The target is a T9SS C-terminal target domain-containing protein from Tenacibaculum sp.

Target sequence: MNYLWPRILCALLLVTTIMCAQKNKTIKELGAKYNPFRIETKISFKSIRTQAVTLSVINILGKSILIDKITAHKGMNSIAFKHNILSPGMYLYAIETSKEVLSKRFVIK

Starting nanobody binder, numbered sequentially along the chain: QVQLVESGGGLVQAGGSLRLSCAASGFAFKDVLMAWYRQAPGKEREWVAAIITGGDWTKYADSVKGRFTISRDNAKNTVYLQMNSLKPEDTAVYYCYVQDEDDYWGQGTQVTVSA

Here is the predicted structure of the unmutated complex.
Amino acid sequence: MNYLWPRILCALLLVTTIMCAQKNKTIKELGAKYNPFRIETKISFKSIRTQAVTLSVINILGKSILIDKITAHKGMNSIAFKHNILSPGMYLYAIETSKEVLSKRFVIK
Amino acid sequence: QVQLVESGGGLVQAGGSLRLSCAASGFAFKDVLMAWYRQAPGKEREWVAAIITGGDWTKYADSVKGRFTISRDNAKNTVYLQMNSLKPEDTAVYYCYVQDEDDYWGQGTQVTVSA
């Protein structure tokens, strides 16, 4: 009986810790919508709260070619940038908040 | 299979230094975002430093700017975090992170900074 109590407490603590770690994500559904028939690419994401967000667009040499800062709203957000002036090739975009940094690749054809 | 193995944590006095290493495998180690995160007891996990392995792009959280340096050795598929001027507030488990279509995390390494 007594040795089961510590095991039950440990299991509850583990579940709580896992749930807290899942709460660390404040930016979800990060993606880019590239259309070669348009001049702009839209970076979209869902934010669980109002927060400052910095977008960086980075070439394969690691140079930031664009930096944009916005206040994201709770819910879906988008940031547009002109891709038609960029050379064809692979790029990365990075989203920074106070708590996290995320990135994804995209290709300009 | 993506694997990240952290090392270099330990106990150090305030004002001291540590160097963390993250050995990476299972993905192409170029043109990806890698980062160090940390989580103190009872707090949310937070990013500390980030690097894109294809160039000179690095970023730091305000709380560590000027004290911590992220770097990489692409020949060894390894990212480093040099931590200088350590403070008790830097006490946390430090996690290596890579984003390669999905999020991948290392096991974490404990850093404890005593007064």
């Amino acid at each position: 009986m007594n040795y089961l109590w510590p095991r039950i407490l440990c299991a509850l603590l583990l579940v709580t810790t896992i749930m807290c770690a899942q709460k660390n994500k404040t930016i979800k559904e990060l993606g880019a919508k590239y259309n070669p028939f348009r001049i702009e690419t839209k970076i979209s994401f869902k934010s669980i709260r109002t927060q400052a967000v910095t977008l960086s667009v980075i070439n394969i040499l690691g140079k930031s070619i664009l930096i944009d800062k916005i206040t994201a709203h709770k819910g879906m957000n988008s940031i547009a940038f002109k891709h038609n002036i960029l050379s064809p090739g692979m790029y990365l975009y990075a989203i920074e908040t106070s708590k996290e940094v995320l990135s994804k690749r995209f290709v300009i054809k | 299979q993506v694997q990240l193995v952290e090392s270099g944590g330990g106990l150090v006095q305030a004002g001291g230094s540590l160097r963390l290493s993250c050995a990476a495998s299972g993905f192409a180690f170029k043109d990806v975002l890698m980062a160090w995160y940390r989580q103190a007891p009872g707090k949310e996990r937070e990013w500390v430093a980030a690097i894109i392995t294809g160039g000179d792009w690095t970023k730091y959280a305000d709380s560590v700017k000027g004290r911590f340096t992220i770097s990489r050795d692409n020949a060894k598929n390894t990212v480093y975090l040099q931590m200088n001027s350590l403070k008790p507030e830097d006490t946390a488990v430090y996690y290596c992170y890579v984003q390669d279509e999905d999020d991948y995390w290392g096991q974490g390494t404990q850093v404890t900074v005593s007064a």

Nothing here is measured: all structures and binding outcomes are computed predictions.

## Variant 1: positions 32 and 59

Problem: Is the V32E + K59N variant predicted to bind more strongly than the starting design?

Solution: No, more weakly. Beforehand, the binder's Val32 in CDR1 grazes target Arg105, and its Lys59 in CDR2 rests against target Glu96. The variant cannot be placed reliably on the target, so its contacts offer no explanation and neither substitution can be singled out. The starting design remains the running best.

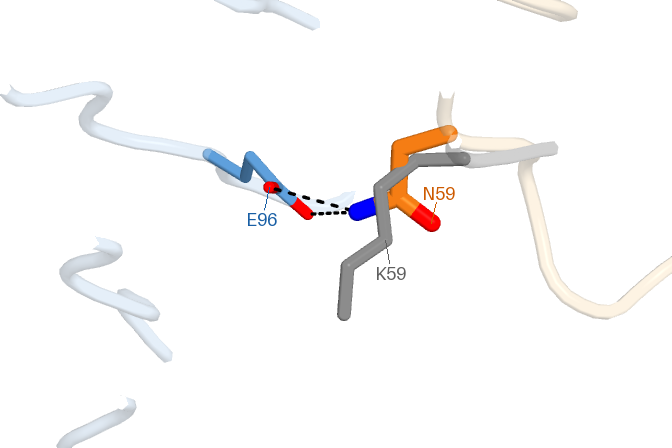
K59N near target Glu96, with the old side chain gray, the new one orange and target residues blue, as in all the close-ups. The close-ups each come from a single predicted structure, whose polar contacts are dashed; a bond that most other predictions lack is treated as absent in the text.

## Variant 2: position 100

Problem: Does D100A improve predicted binding to the target?

Solution: No, it is roughly neutral. The binder's Asp100 in CDR3 only brushes target Arg105, and alanine makes no consistent contact. Opposite charges can attract, but this pair seems to contribute little in the starting design. Asp100 stays.

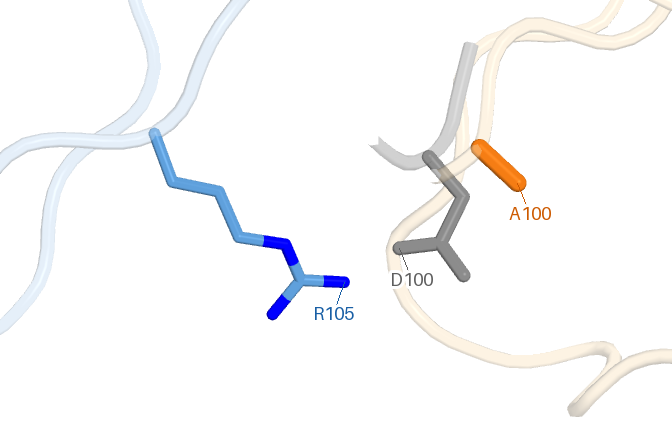
D100A beside target Arg105.

## Variant 3: position 57

Problem: Does W57V hurt or help modelled binding?

Solution: It hurts badly. The binder's Trp57 in CDR2 lies against target Ile58 and Ala94, hydrogen-bonds to target Ser64 and pairs backbones with target Gly62. With valine, no trustworthy binding arrangement emerges. Tryptophan offers a broad nonpolar face and a hydrogen-bond donor, and the much smaller valine probably replaces neither. Trp57 is kept.

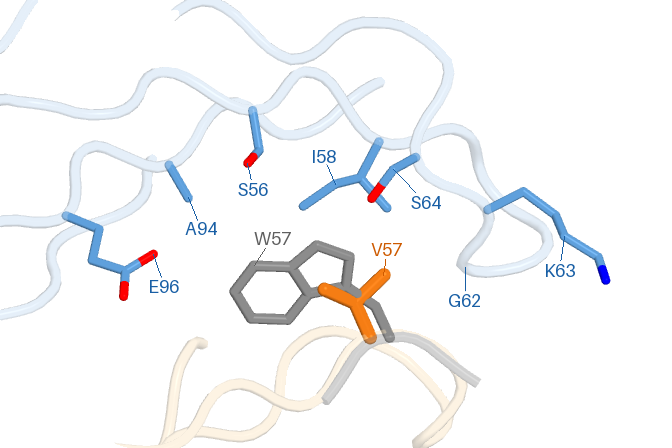
W57V among target residues including Ile58, Gly62, Ser64 and Ala94.

## Variant 4: position 30

Problem: Would K30Y tighten or loosen the predicted grip on the target?

Solution: Neither, likely. Lysine and tyrosine at this CDR1 position both make only glancing contact with target Arg105. The side chain appears too peripheral for the exchange of a positive charge for a ring to matter. The running best is unchanged.

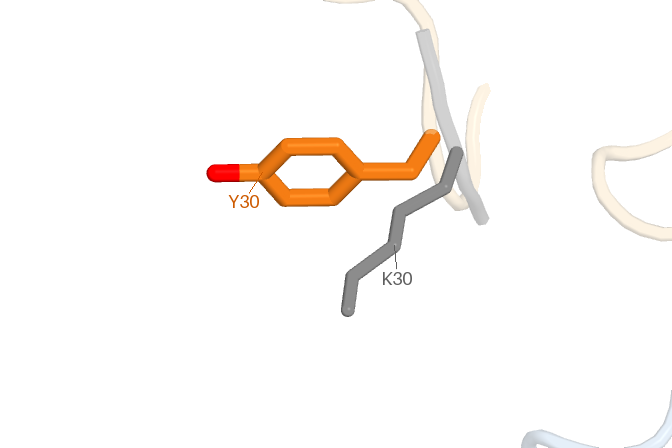
K30Y, with no target residue near enough to be drawn.

## Variant 5: position 31

Problem: Is D31Y expected to make this nanobody a weaker binder?

Solution: No, a stronger one. The binder's Asp31 in CDR1 forms a backbone hydrogen bond with target Arg105. Tyrosine preserves that bond and adds contact with target Ile60. An uncharged residue may suit this nonpolar neighbor better than a carboxylate, although the gain could come from removing aspartate as well as from adding the ring. D31Y joins the running best.

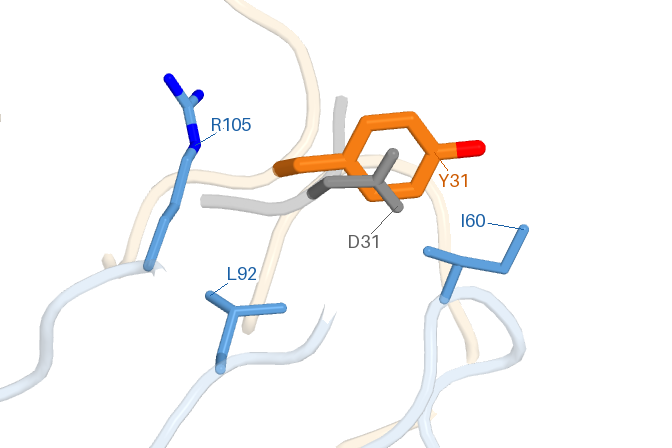
D31Y with target Ile60, Leu92 and Arg105.

## Variant 6: position 59

Problem: If the running best acquires K59Q, which way does computed binding move?

Solution: Probably nowhere. Glutamine at this CDR2 position leans on target Glu96 as lysine does, and the binder's framework residue Trp47 now reaches Glu96 too. The positive charge seems dispensable here, even beside an acidic residue. The substitution is not carried forward.

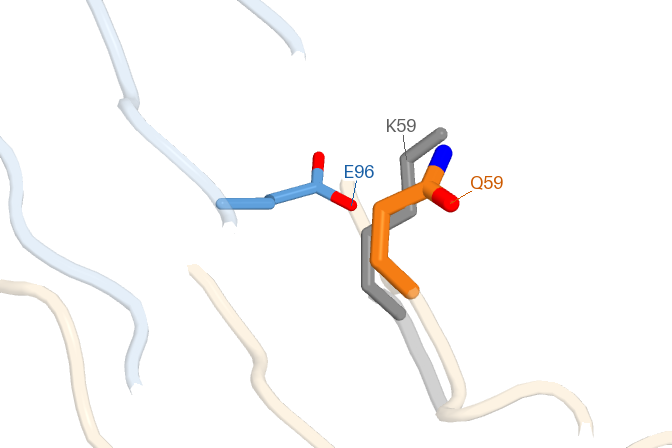
K59Q next to target Glu96.

## Variant 7: position 55

Problem: Is the G55T variant a stronger binder than the running best in the model?

Solution: Yes, much stronger. The binder's Gly55 in CDR2 scarcely reaches target Leu61, whereas threonine settles against target Ile60 and Gly62, and the binder shifts on the target. Binder Tyr31 gains contact with target Met90, binder Asp56 pairs backbones with target Leu61, and binder Lys59 forms a salt bridge with target Glu96. Binder Ile52 loses touch with target Ile58.

A modest side chain plausibly fills space that glycine leaves empty against this target loop. G55T enters the running best alongside D31Y.

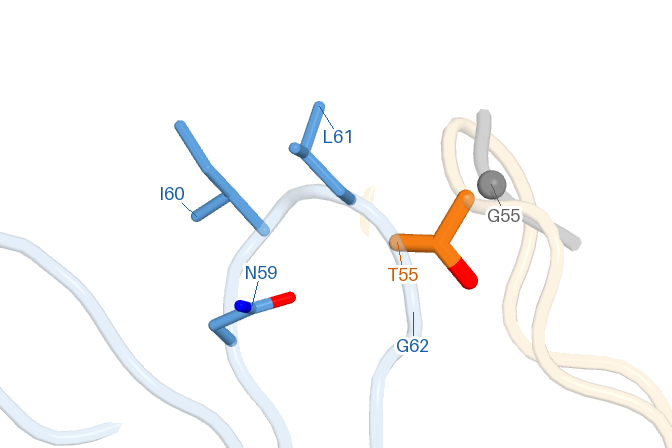
G55T against the target loop of Asn59, Ile60, Leu61 and Gly62.

## Variant 8: position 55

Problem: Does T55I improve modelled binding?

Solution: No, it is about neutral. Isoleucine, branched like threonine, still meets target Ile60 and Gly62, which suggests the hydroxyl is not essential. Elsewhere, binder Tyr31 leaves target Ile60, binder Asp56 loses its backbone bond to target Leu61, and binder Lys59 loses its salt bridge to target Glu96. These losses carry no evident net cost. Thr55 stays.

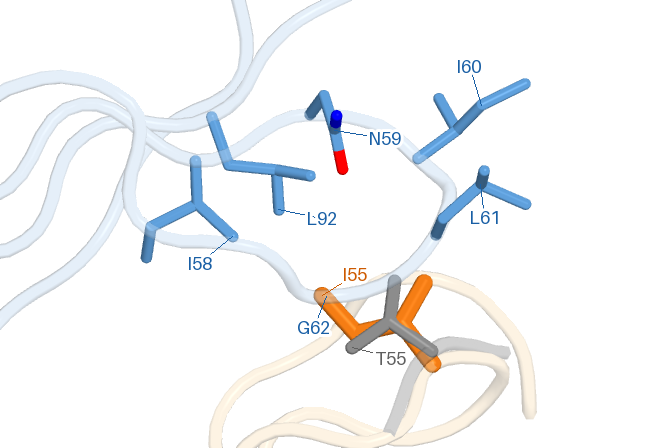
T55I with target residues including Ile60, Leu61, Gly62 and Leu92.

## Variant 9: position 55

Problem: Is T55N predicted to hurt or help binding?

Solution: Neither. Asparagine retains threonine's contacts with target Ile60 and Gly62, adds target Leu61 and hydrogen-bonds to the Ile60 backbone. Binder Asp56 again gives up its bond to Leu61. With both polar and nonpolar residues tolerated, filling this space seems to matter more than polarity. The running best keeps threonine.

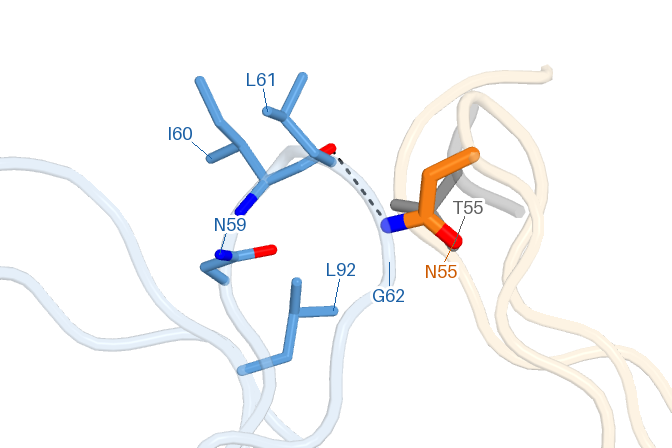
T55N near target Ile60, Leu61 and Gly62.

## Variant 10: positions 32 and 57

Problem: Would V32D + W57I tighten or loosen the computed grip?

Solution: Loosen it. At binder position 32, aspartate skims target Arg105 just as valine does. At position 57, isoleucine keeps tryptophan's contacts with target Ile58 and Gly62 but loses target Ala94 and the hydrogen bond to target Ser64. Binder Thr55 and Asp56 also detach from the target loop.

New contacts, from binder Lys30 to target Arg105 and from binder Lys59 to target Ser56 and Ala94, evidently do not compensate. Given W57V, losing tryptophan is the likelier cause, but V32D may contribute. Neither substitution is kept.

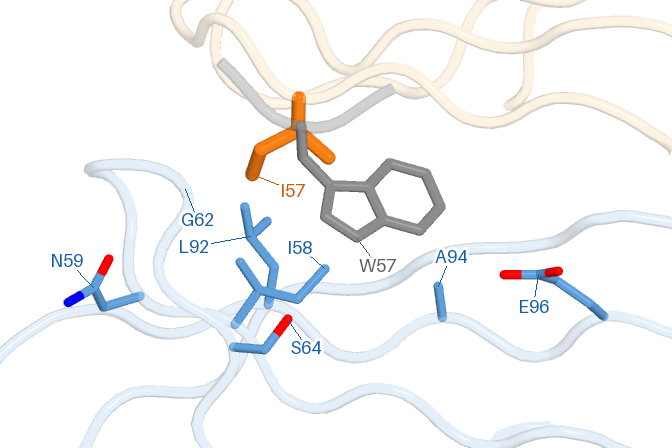
W57I among target residues including Ile58, Gly62, Ser64 and Ala94.

## Variant 11: positions 32 and 55

Problem: Does V32T + T55W weaken predicted binding?

Solution: Yes, greatly. Binder position 32 loses its faint contact with target Arg105. Where Thr55 meets target Ile60 and Gly62, tryptophan spreads across target Ile58, Asn59, Ile60, Met90, Tyr91 and Leu92 and pairs backbones with Gly62. Meanwhile, binder Tyr31 parts from target Ile60, and binder Asp56 loses its bond to target Leu61.

A wider footprint need not mean a better fit. The large ring may crowd the site, though its effect cannot be separated from that of V32T. The running best stands.

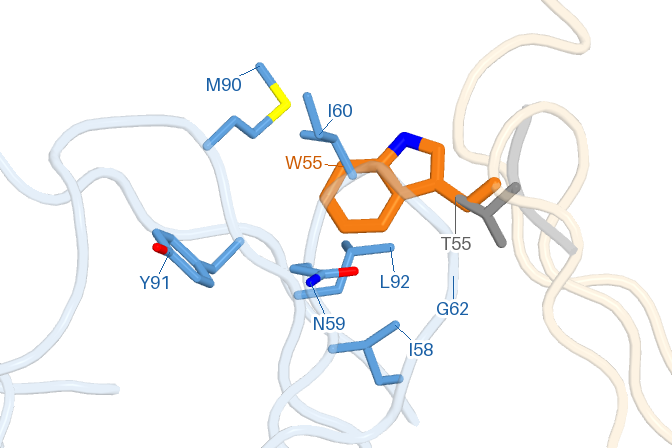
T55W with target residues including Ile58, Ile60, Gly62, Met90 and Leu92.

## Variant 12: positions 59 and 103

Problem: With K59S + D103E in the running best, which way is binding expected to move?

Solution: Upward, most likely. In CDR2, Ser59 replaces lysine's salt bridge to target Glu96 with a hydrogen bond. In CDR3, Glu103 keeps aspartate's salt bridge to target Lys25 and also lies against that residue. Glutamate's extra reach may improve the fit, and compact serine may pair well with Glu96, but neither substitution is tested alone. Both join the running best.

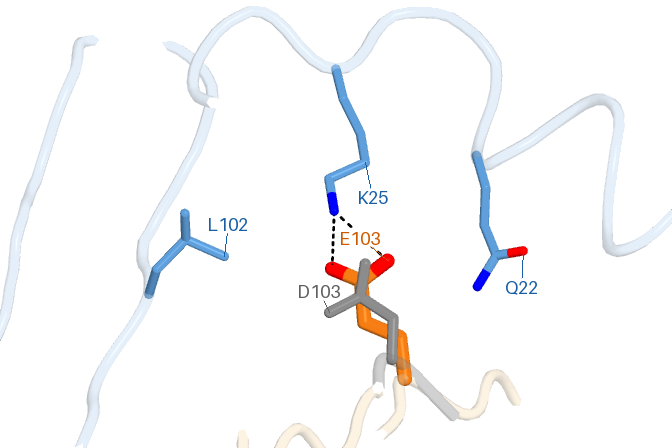
D103E with target Gln22, Lys25 and Leu102.

## Variant 13: position 99

Problem: Is the Q99N variant predicted to bind more strongly than the running best?

Solution: No, equivalently. The shorter amide in CDR3 preserves the hydrogen bond to the backbone of target Ser103 but no longer touches target Leu102. Binder Leu33 also loses Leu102, while binder Thr55 gains target Leu61. The retained hydrogen bond may be this position's main contribution. Gln99 stays.

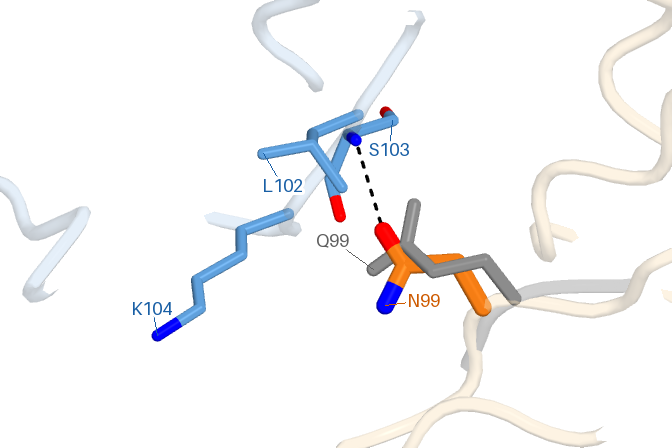
Q99N beside target Leu102, Ser103 and Lys104.

## Variant 14: position 31

Problem: Does Y31A improve computed binding?

Solution: No, it makes little difference. Alanine keeps the backbone hydrogen bond to target Arg105 but gives up tyrosine's contacts with target Ile60 and Met90. Binder Thr55 loses Ile60 too. The ring thus seems dispensable in this design. The earlier gain from D31Y may reflect removal of aspartate, or later substitutions may have made the ring redundant. Tyr31 is retained.

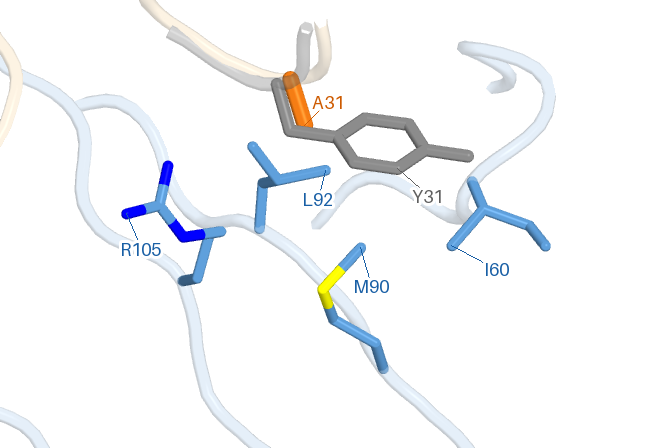
Y31A with target Ile60, Met90, Leu92 and Arg105.

## Variant 15: position 97

Problem: Does Y97R hurt or help binding in the model?

Solution: Neither. The binder's Tyr97 in CDR3 only lightly contacts target Val101 and Leu102, while arginine hydrogen-bonds to the Val101 backbone. The new bond may merely repay the cost of drawing a charged group away from water. The substitution is not adopted.

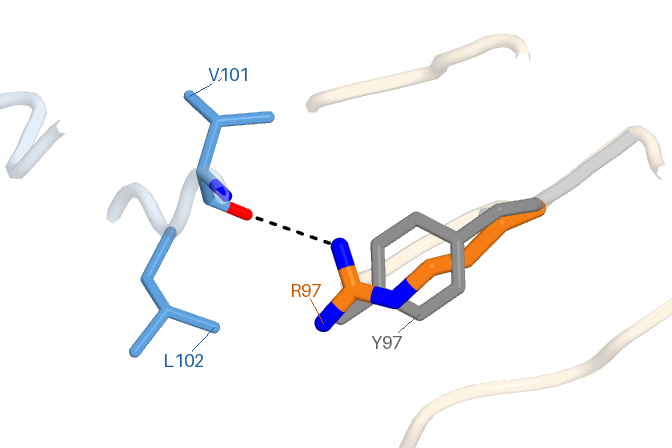
Y97R near target Val101 and Leu102.

## Variant 16: positions 55 and 99

Problem: Would T55G + Q99N tighten or loosen the modelled grip?

Solution: Loosen it. Glycine gives up threonine's contact with target Ile60 and only grazes target Leu61 and Gly62. Binder Asn99 again holds the backbone of target Ser103 while losing target Leu102. Binder Leu33 also loses Leu102, and binder Glu44 leaves target Lys99. Binder Tyr37 gains contact with target Val101, and binder Trp57 regains its backbone bond to target Gly62.

Since Q99N alone is neutral in the same design, the decline points to T55G, in keeping with the earlier gain from G55T. Neither substitution is kept.

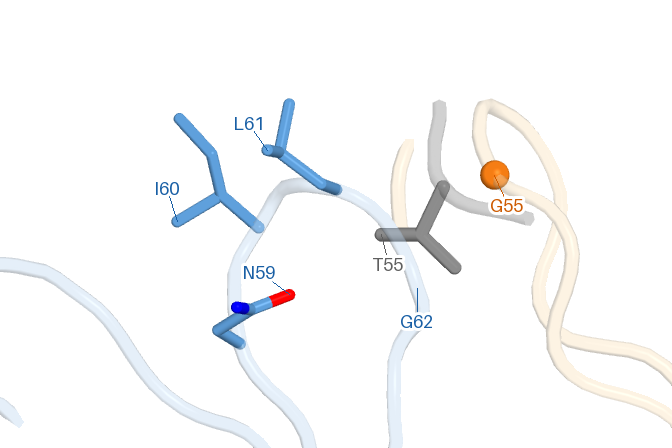
T55G beside target Asn59, Ile60, Leu61 and Gly62.

## The overall best design

The best design is variant 12, carrying D31Y + G55T + K59S + D103E. It is predicted to bind far better than the starting design, and its interface is modelled with confidence.

Final sequence: QVQLVESGGGLVQAGGSLRLSCAASGFAFKYVLMAWYRQAPGKEREWVAAIITGTDWTSYADSVKGRFTISRDNAKNTVYLQMNSLKPEDTAVYYCYVQDEDEYWGQGTQVTVSA

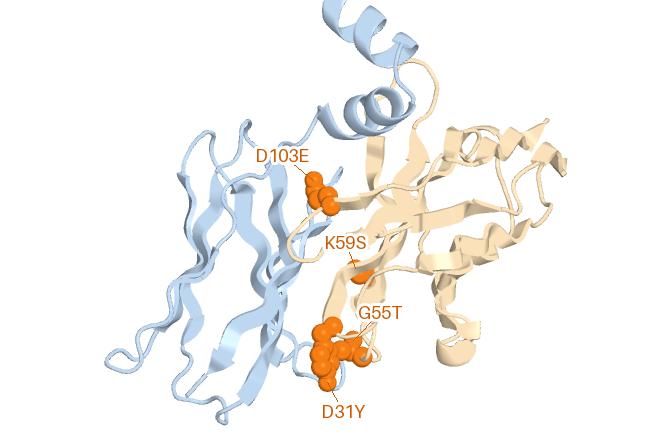
The final complex, with the target pale blue, the binder pale orange and the side chains that differ from the start as orange spheres.

## What this target wants

The clearest predicted preferences lie in CDR2. They favor tryptophan at binder position 57, covering target Ile58 and Ala94 and hydrogen-bonding to target Ser64. At position 55 they favor a modest side chain against target Ile60 and Gly62, with threonine, isoleucine and asparagine performing alike.

The predictions also favor binder Ser59 and Glu103 as a pair, facing target Glu96 and Lys25 respectively. At binder position 31, tyrosine beats aspartate, though alanine serves equally well in the final design. Binder position 99 accepts either amide for its bond to the target Ser103 backbone.

Binder Leu33, Tyr37, Glu44, Glu46, Trp47 and Ala50 together hold the target stretch from Glu96 to Ser103, but their preferences are untested. The substitutions tried at binder positions 30, 97 and 100 make little difference, although Asp100 forms a salt bridge with target Arg105 in the final model and is not retested there.

The predictions argue against smaller aliphatic replacements for binder Trp57 and against glycine at position 55. Tryptophan at 55 and polar or acidic replacements for binder Val32 also warrant caution, though they appear only in paired substitutions. Extra contacts alone are no guarantee of better predicted binding.